Q: How does a small protein grip a strand where greasy and aromatic side chains sit among lysines?

A: It has to satisfy the strand's backbone hydrogen bonds while accommodating both the nonpolar surface and the charges. Which proteins do you have in mind?

Q: The target is a DUF2116 family Zn-ribbon domain-containing protein from Pedobacter: MTSTSEQQQEKPTCNYCGKKLYGREGKKYCNVDCKNNYNSRIRSELRSKENEFLPDAFSKIRVNYRILNNYKDQFEKSNLIYVEKEDILKLGFNTQYCIKAYIDDKKILWKNCHDYSWSEYEGSIAIRYGMYYWM

The starting design is an 82-residue minibinder: SIQDVVDRLMDILDAMDDDDDKDDLIEELSRAVTREFGAEVEREDDGGLLFITIGIPLEDMFEFIEPFLERFLRRHPEFRRR

Predicted complex (target, then binder):
């Protein structure tokens, strides 16, 4: 295993193109174009990392909330319902993505998405509708 | 399973008589999950635990918590239950 290219940066070089820099102390770029290209690349790299991570999480949370809303009419007489786990998973529900999670004093793990929370059992999911103090 | 880790964590907390010991464990856990995931854990007034986890699959976090609890119990065997 060899690592070679990183050791070639001992002299002052342009942050973008890598050519040797001549002129004033502290010069970082050959010219304005190199400066602009470097800044554009840095912004693009930062945006790319954010886009790998944040959109996926938000998408899953958004999908979960839409699925939970499908059950809203079932909460007319009770703020707690039970659904078959297989049924809600087929709709695309991702039980691992939520905004907050809360372990209550009865050791029940509640996962939360805005005004819904849910707890998982072997074959079913309990869904609560309503805001609680920890939400 | 996640529930197994939840049960183990709460059993350790139940074995502690002193709220200062409970607060110390949760503070240490919170620092560990913040360092690893950017998440937070707080102990609530009712004894429950609040996790702030946006953007983290919960399975990954609780897989990390399990060995954390085992290391904690090796340092503090007085809180181990069987």
């Amino acid at each position: 295993m060899t690592s070679t290219s990183e050791q070639q940066q001992e002299k002052p070089t342009c942050n973008y193109c890598g050519k040797k820099l001549y002129g004033r102390e502290g010069k970082k770029y050959c010219n304005v174009d190199c400066k602009n290209n470097y800044n554009s690349r840095i912004r693009s790299e930062l945006r790319s990392k954010e886009n790998e991570f944040l959109p996926d999480a938000f998408s899953k949370i958004r999908v979960n909330y839409r699925i939970l809303n499908n059950y809203k009419d079932q909460f007319e007489k009770s703020n707690l319902i039970y659904v078959e786990k297989e049924d809600i998973l087929k709709l695309g529900f991702n039980t691992q993505y939520c905004i907050k999670a809360y372990i209550d004093d009865k050791k029940i793990l509640w996962k939360n998405c805005h005004d819904y929370s849910w707890s998982e059992y072997e074959g079913s999911i309990a869904i609560r509708y309503g805001m609680y103090y920890w939400m | 399973s996640i529930q197994d880790v939840v049960d183990r964590l709460m059993d350790i907390l139940d074995a502690m008589d002193d709220d200062d010991d409970k607060d110390d464990l949760i503070e240490e856990l919170s620092r560990a999950v913040t360092r690893e995931f950017g998440a937070e854990v707080e102990r609530e007034d009712d004894g429950g635990l609040l996790f702030i986890t946006i953007g983290i699959p919960l399975e990954d976090m609780f897989e990390f918590i399990e060995p954390f609890l085992e290391r904690f119990l090796r340092r503090h065997p007085e809180f181990r239950r069987r």

How do they meet?

A: Every structure and binding effect here comes from computation, not experiment. The binder's second strand pairs with the target, its L49 and F51 making backbone hydrogen bonds to target I103 and A101. Its first helix lies against target I103 and K107, and its third helix begins beside target Q96. Each mutant is compared with the parent, meaning the best design so far.

Q: Is Q3Y, in the binder's first helix, harmful or helpful to the complex?

A: Harmful, by prediction. Q3 hydrogen-bonds to the backbone of target K107, whereas tyrosine reaches the backbone of target E120. Binder T53 gains a hydrogen bond to target I99, and binder I54 stops resting against that residue. The new bonds apparently do not repay what is lost.

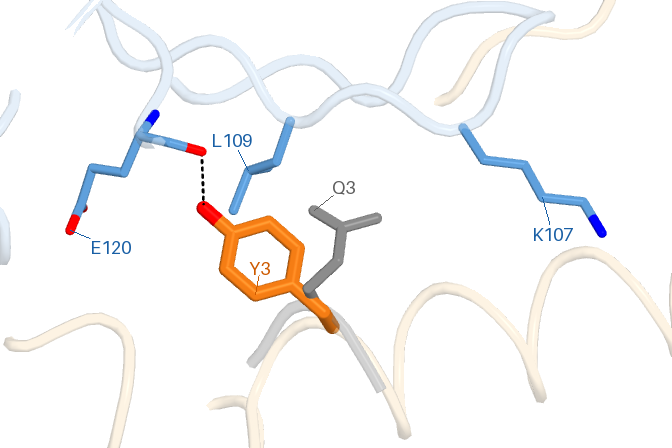
Q3Y, with the old side chain gray, the new one orange, and target K107, L109 and E120 blue. These views use one predicted model apiece and draw its polar contacts as dashes; the description keeps to bonds found in a majority of the models.

Q: How would you characterise the impact of L50R on the bound state?

A: It is predicted to be greatly destabilised. L50, on the second strand, nestles against target K100, Y102 and W134. With arginine, the binder cannot be placed reliably. A positive charge probably suits neither the aromatic patch nor the neighbouring lysine.

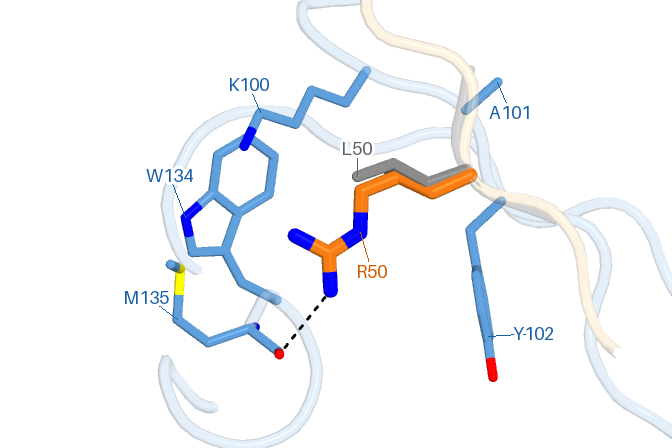
L50R with target K100, Y102 and W134.

Q: Does L58M strengthen or weaken the complex?

A: It strengthens the modelled complex and becomes the parent. Like leucine, this third-helix methionine makes a backbone hydrogen bond with target Q96 and lies against target C98 and K111. The gains appear elsewhere: binder F62 meets target I103 and L109, and binder E44 meets target Y133. An unbranched, flexible side chain may let the helix settle more closely.

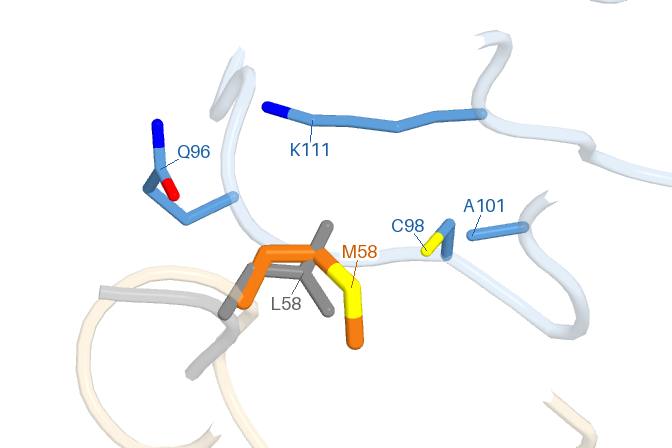
L58M with target Q96, C98, A101 and K111.

Q: Does D11L help or harm?

A: It harms predicted binding. D11, in the first helix, forms a salt bridge with target K107, and leucine finds no lasting contact to replace it. Binder E44 also leaves target Y133, and binder F62 leaves target I103. The charge pairing seems worth keeping.

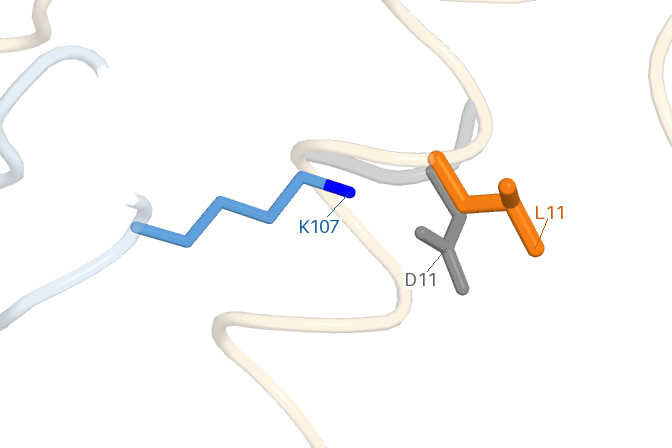
D11L with target K107.

Q: What does L9M do to the bound state?

A: It destabilises it in the model. Either side chain at this first-helix position only grazes target I103. Binder M58 gains contact with target Q96, but binder F62 loses target I103 and L109, and binder E44 loses target Y133. The cost may be indirect, arising from how the binder's helices sit together.

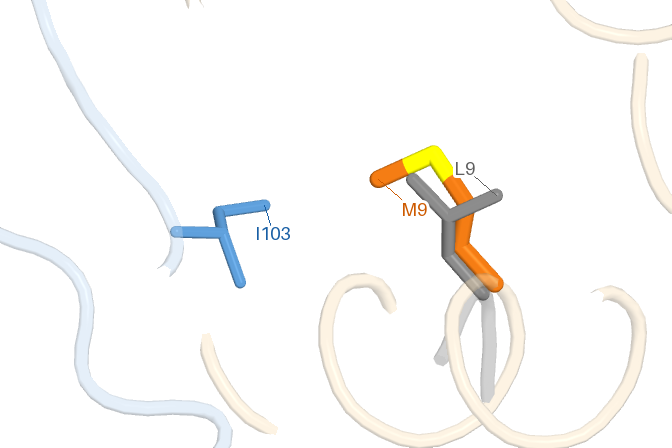
L9M with target I103.

Q: Is the complex stronger or weaker with I2M?

A: Weaker, as computed. I2, early in the first helix, only brushes target Q96 and L109, while methionine sits properly against L109. Binder M58 also gains target A101, although binder E44 loses target Y133. These contacts do not readily explain the decline.

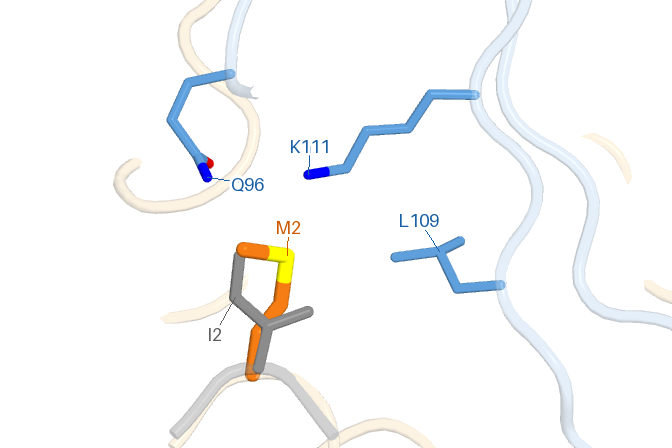
I2M with target Q96, L109 and K111.

Q: Are L9V and L49T together helpful or harmful?

A: Very harmful in the prediction, leaving no dependable binding arrangement. In the parent, L9 skims target I103, while L49 covers that side chain and pairs with its backbone. Shrinking one leucine and making the other polar may undermine this hydrophobic patch, but the two effects cannot be separated.

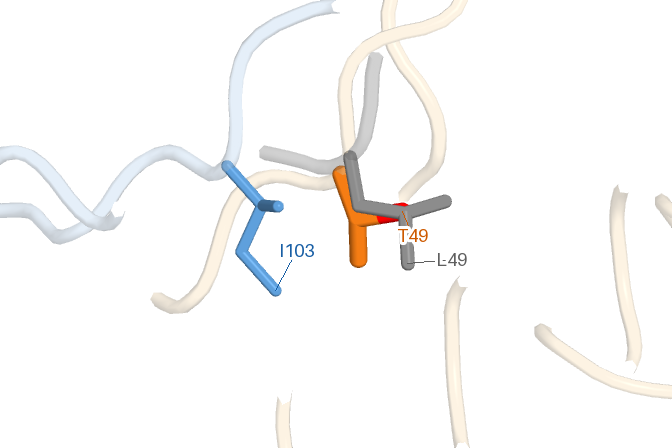
L49T with target I103.

Q: How does the bound state respond to V6E?

A: It is strongly destabilised in the model. V6, on the first helix, touches target I103 and L109, and glutamate keeps only I103. Binder Q3 loses its hydrogen bond to target K107, and binder E44 and F62 lose packing, though binder M58 gains some. A carboxylate probably pays heavily for shedding water beside these nonpolar residues.

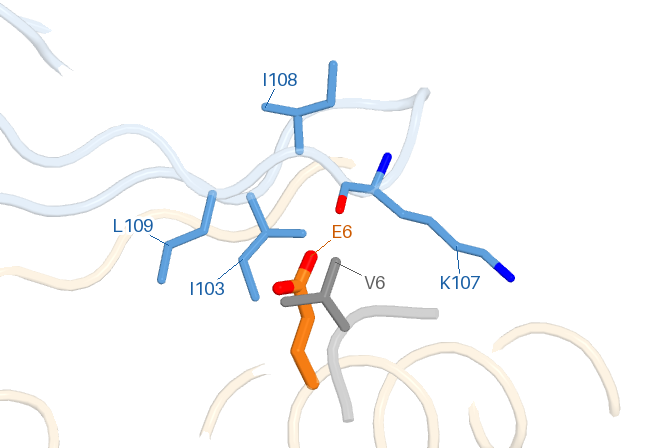
V6E with target I103, K107 and L109.

Q: Does L49V strengthen or weaken the complex?

A: It is predicted to strengthen it, and joins L58M in the parent. Valine preserves both the backbone pairing and the side-chain contact with target I103, although binder F62 slips off that residue. No added contact explains the gain. Valine's preference for strands may steady the pairing.

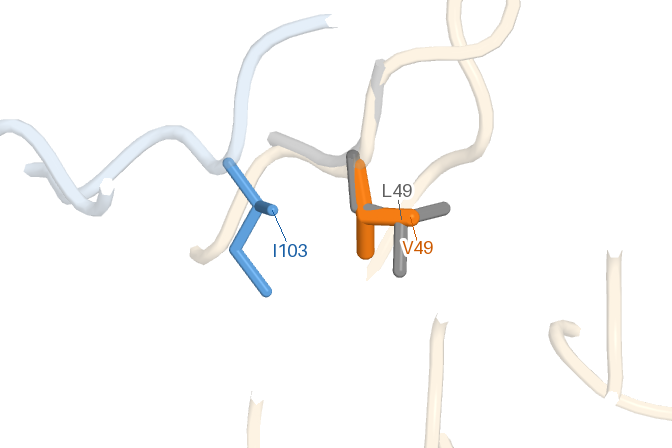
L49V with target I103.

Q: Is G55R harmful or helpful?

A: Very harmful to modelled binding. G55, in the loop after the binder's second strand, makes a backbone hydrogen bond with target C98. The arginine mutant has no trustworthy placement. The loop may need glycine's small size, or backbone angles that other residues adopt poorly.

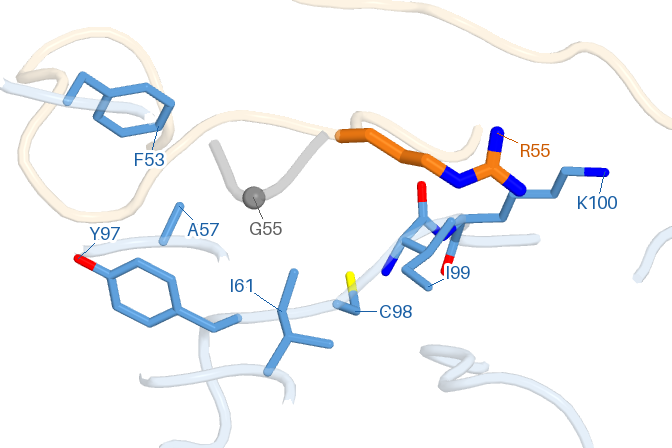
G55R laid onto the earlier design's pose, with target F53, A57, C98 and I99.

Q: What is the impact of M10F on the bound state?

A: A large predicted destabilisation. Both side chains reach from the first helix to target I103 and K107. Binder V6 gains target K107 and binder M58 gains target A101, while binder I56 loses target F53. That hardly accounts for so large an effect, though a rigid ring might fit less well than a pliable methionine.

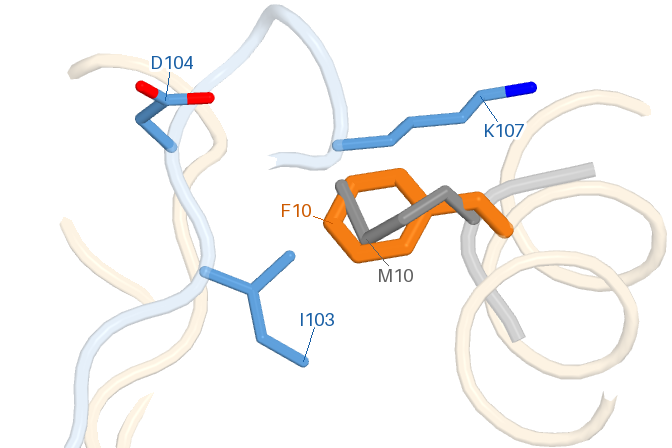
M10F with target I103, D104 and K107.

Q: Does V49W weaken or strengthen the complex?

A: It sharply weakens the computed complex. Valine pairs with target I103 and rests against it, whereas tryptophan leaves the binder's position uncertain. Since leucine is accommodated and valine does better, the indole is probably too bulky.

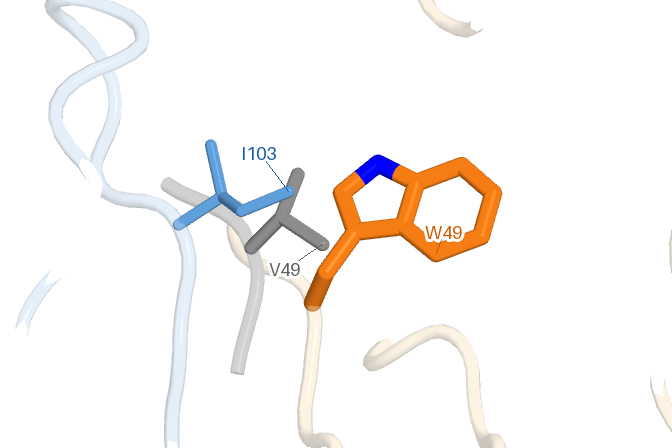
V49W with target I103.

Q: Is E44P helpful or harmful?

A: Neither; the prediction is roughly neutral, and the parent stays. E44, on the first strand, lies against target Y102 and Y133, which proline scarcely reaches. This suggests that glutamate contributes little there overall.

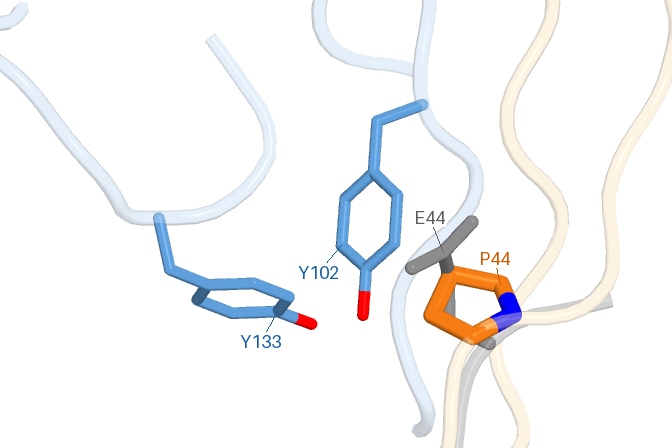
E44P with target Y102 and Y133.

Q: How do G55A and M58L together affect the bound state?

A: They destabilise it in the model. Alanine touches target A57 and F58 but lacks glycine's backbone bond to target C98. The restored leucine keeps methionine's partners, target Q96, C98 and K111, and adds A101. Meanwhile binder I56 loses target F53, and binder F62 loses target L109. Leucine is the poorer choice in the earlier comparison, so alanine cannot simply take the blame.

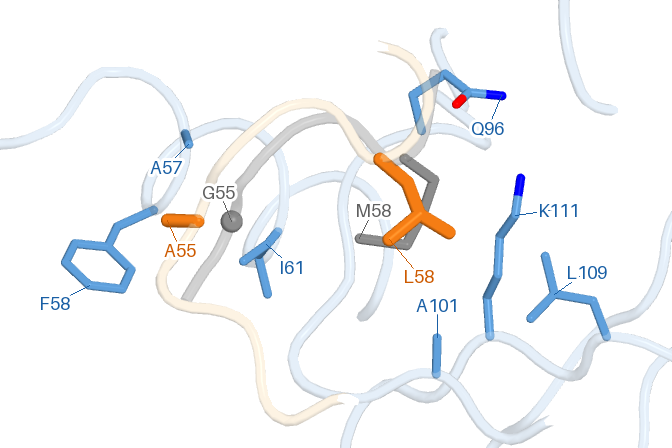
G55A and M58L with target A57, F58, Q96, A101 and K111.

Q: Does I56W strengthen or weaken the complex?

A: It does neither appreciably, by prediction, and is not carried forward. Both isoleucine and tryptophan lean on target F53 from the binder's loop. There seems to be room for a larger group, but no reward for it.

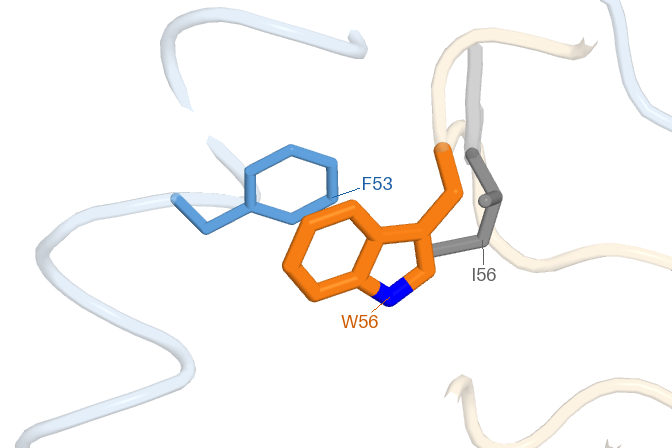
I56W with target F53.

Q: Does G55S harm or help?

A: It greatly harms predicted binding. Where glycine pairs with the backbone of target C98, serine yields no reliable arrangement to inspect. Small serine fares much like arginine, and the alanine-containing mutant also declines, so this loop plausibly depends on having no side chain here.

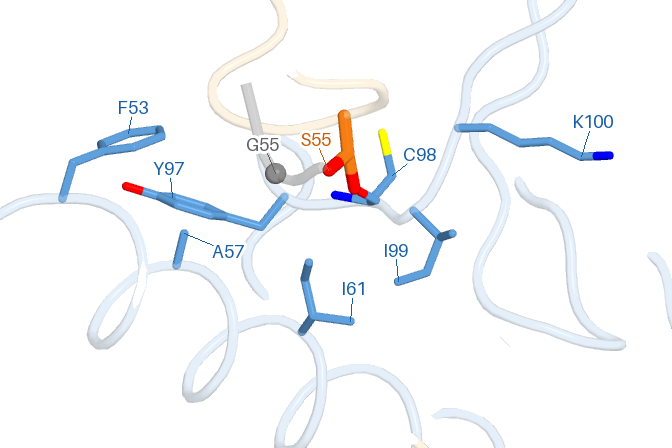
G55S with target F53, A57, C98 and I99.

Q: How would you characterise the bound state with E44M?

A: It is stabilised in the model, and this mutant becomes the parent. Methionine meets the same target residues as glutamate, Y102 and Y133, and binder I54 gains a backbone hydrogen bond with target I99. An uncharged, sulfur-bearing chain probably suits the rings better than a carboxylate, and it has the reach that proline lacks.

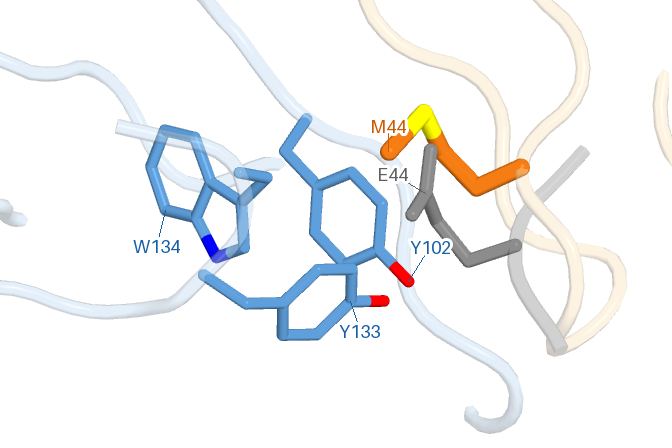
E44M with target Y102, Y133 and W134.

Q: Do S30N and I54A together strengthen or weaken the complex?

A: They strengthen it, as computed, and both enter the parent. Position 30, in the second helix, makes no persistent target contact either way. In the loop, A54 gives up the backbone bond that I54 makes with target I99, while binder T53 settles against target C98, I99 and K100. Binder G55 loses its bond to target C98, and binder M58 loses packing against target Q96. A rearranged loop may explain the gain, but neither mutation is tested alone.

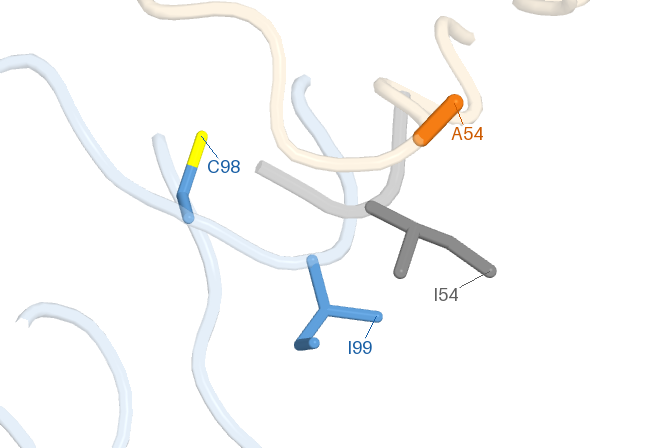
I54A with target C98 and I99.

Q: Are D7Y and F51V together harmful or helpful?

A: Harmful, by prediction. In the first helix, tyrosine lies against target K107, which aspartate hardly reaches. On the second strand, valine keeps the backbone bond and packing with target A101 but loses phenylalanine's contact with target I103. Binder D14 gains a salt bridge to target K107, and binder V6 and M58 add packing, but binder I52 and T53 leave target K100, and binder P57 leaves target Q96. Losing the phenyl ring could be the cost, though the tyrosine may contribute.

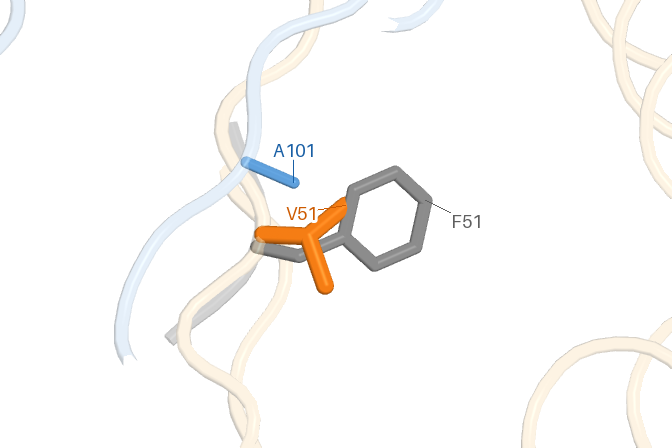
F51V with target A101, the old binder laid onto the new pose.

Q: Which design is best overall?

A: The one carrying S30N, E44M, L49V, I54A and L58M. Its predicted binding is far better than the starting design's, and its interface is modelled with confidence. Its sequence is: SIQDVVDRLMDILDAMDDDDDKDDLIEELNRAVTREFGAEVERMDDGGVLFITAGIPMEDMFEFIEPFLERFLRRHPEFRRR

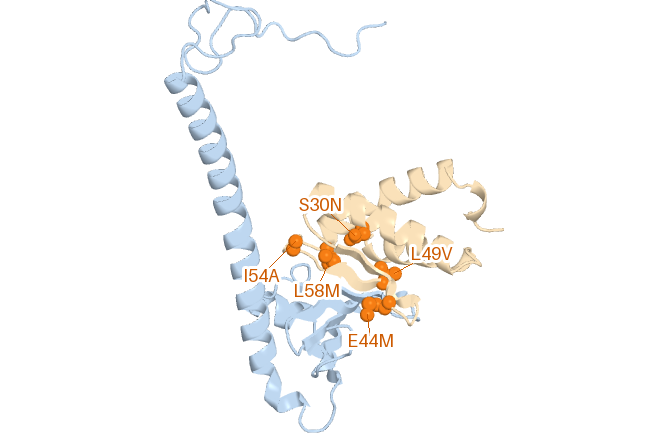
The whole final complex, with the target pale blue, the binder pale orange, and side chains that differ from the start as orange spheres.

Q: What does this target want from a binder?

A: The predictions favor backbone pairing from binder V49, F51, T53 and M58 to target I103, A101, I99 and Q96, respectively. Around that, they favor nonpolar side chains of suitable size: compact valine at binder position 49, leucine at 50 against target Y102 and W134, and flexible methionines at 44 and 58. Binder V6, M10 and F51 cover target I103. Polar residues complete the interface, with binder Q3 and D11 holding target K107, and binder D46, which no mutant tests, hydrogen-bonding to target Y102 and Y133.

The predictions disfavor glutamate at binder position 6, arginine at 50, aromatic bulk at 3, 10 or 49, methionine at 2 or 9, and loss of the salt bridge at 11. They also favor keeping glycine at 55, at least in the loop as it sits with I54. Extra contact alone is a poor guide: the modelled target tends to reward side chains that fit its nonpolar patches while leaving the strand pairing intact.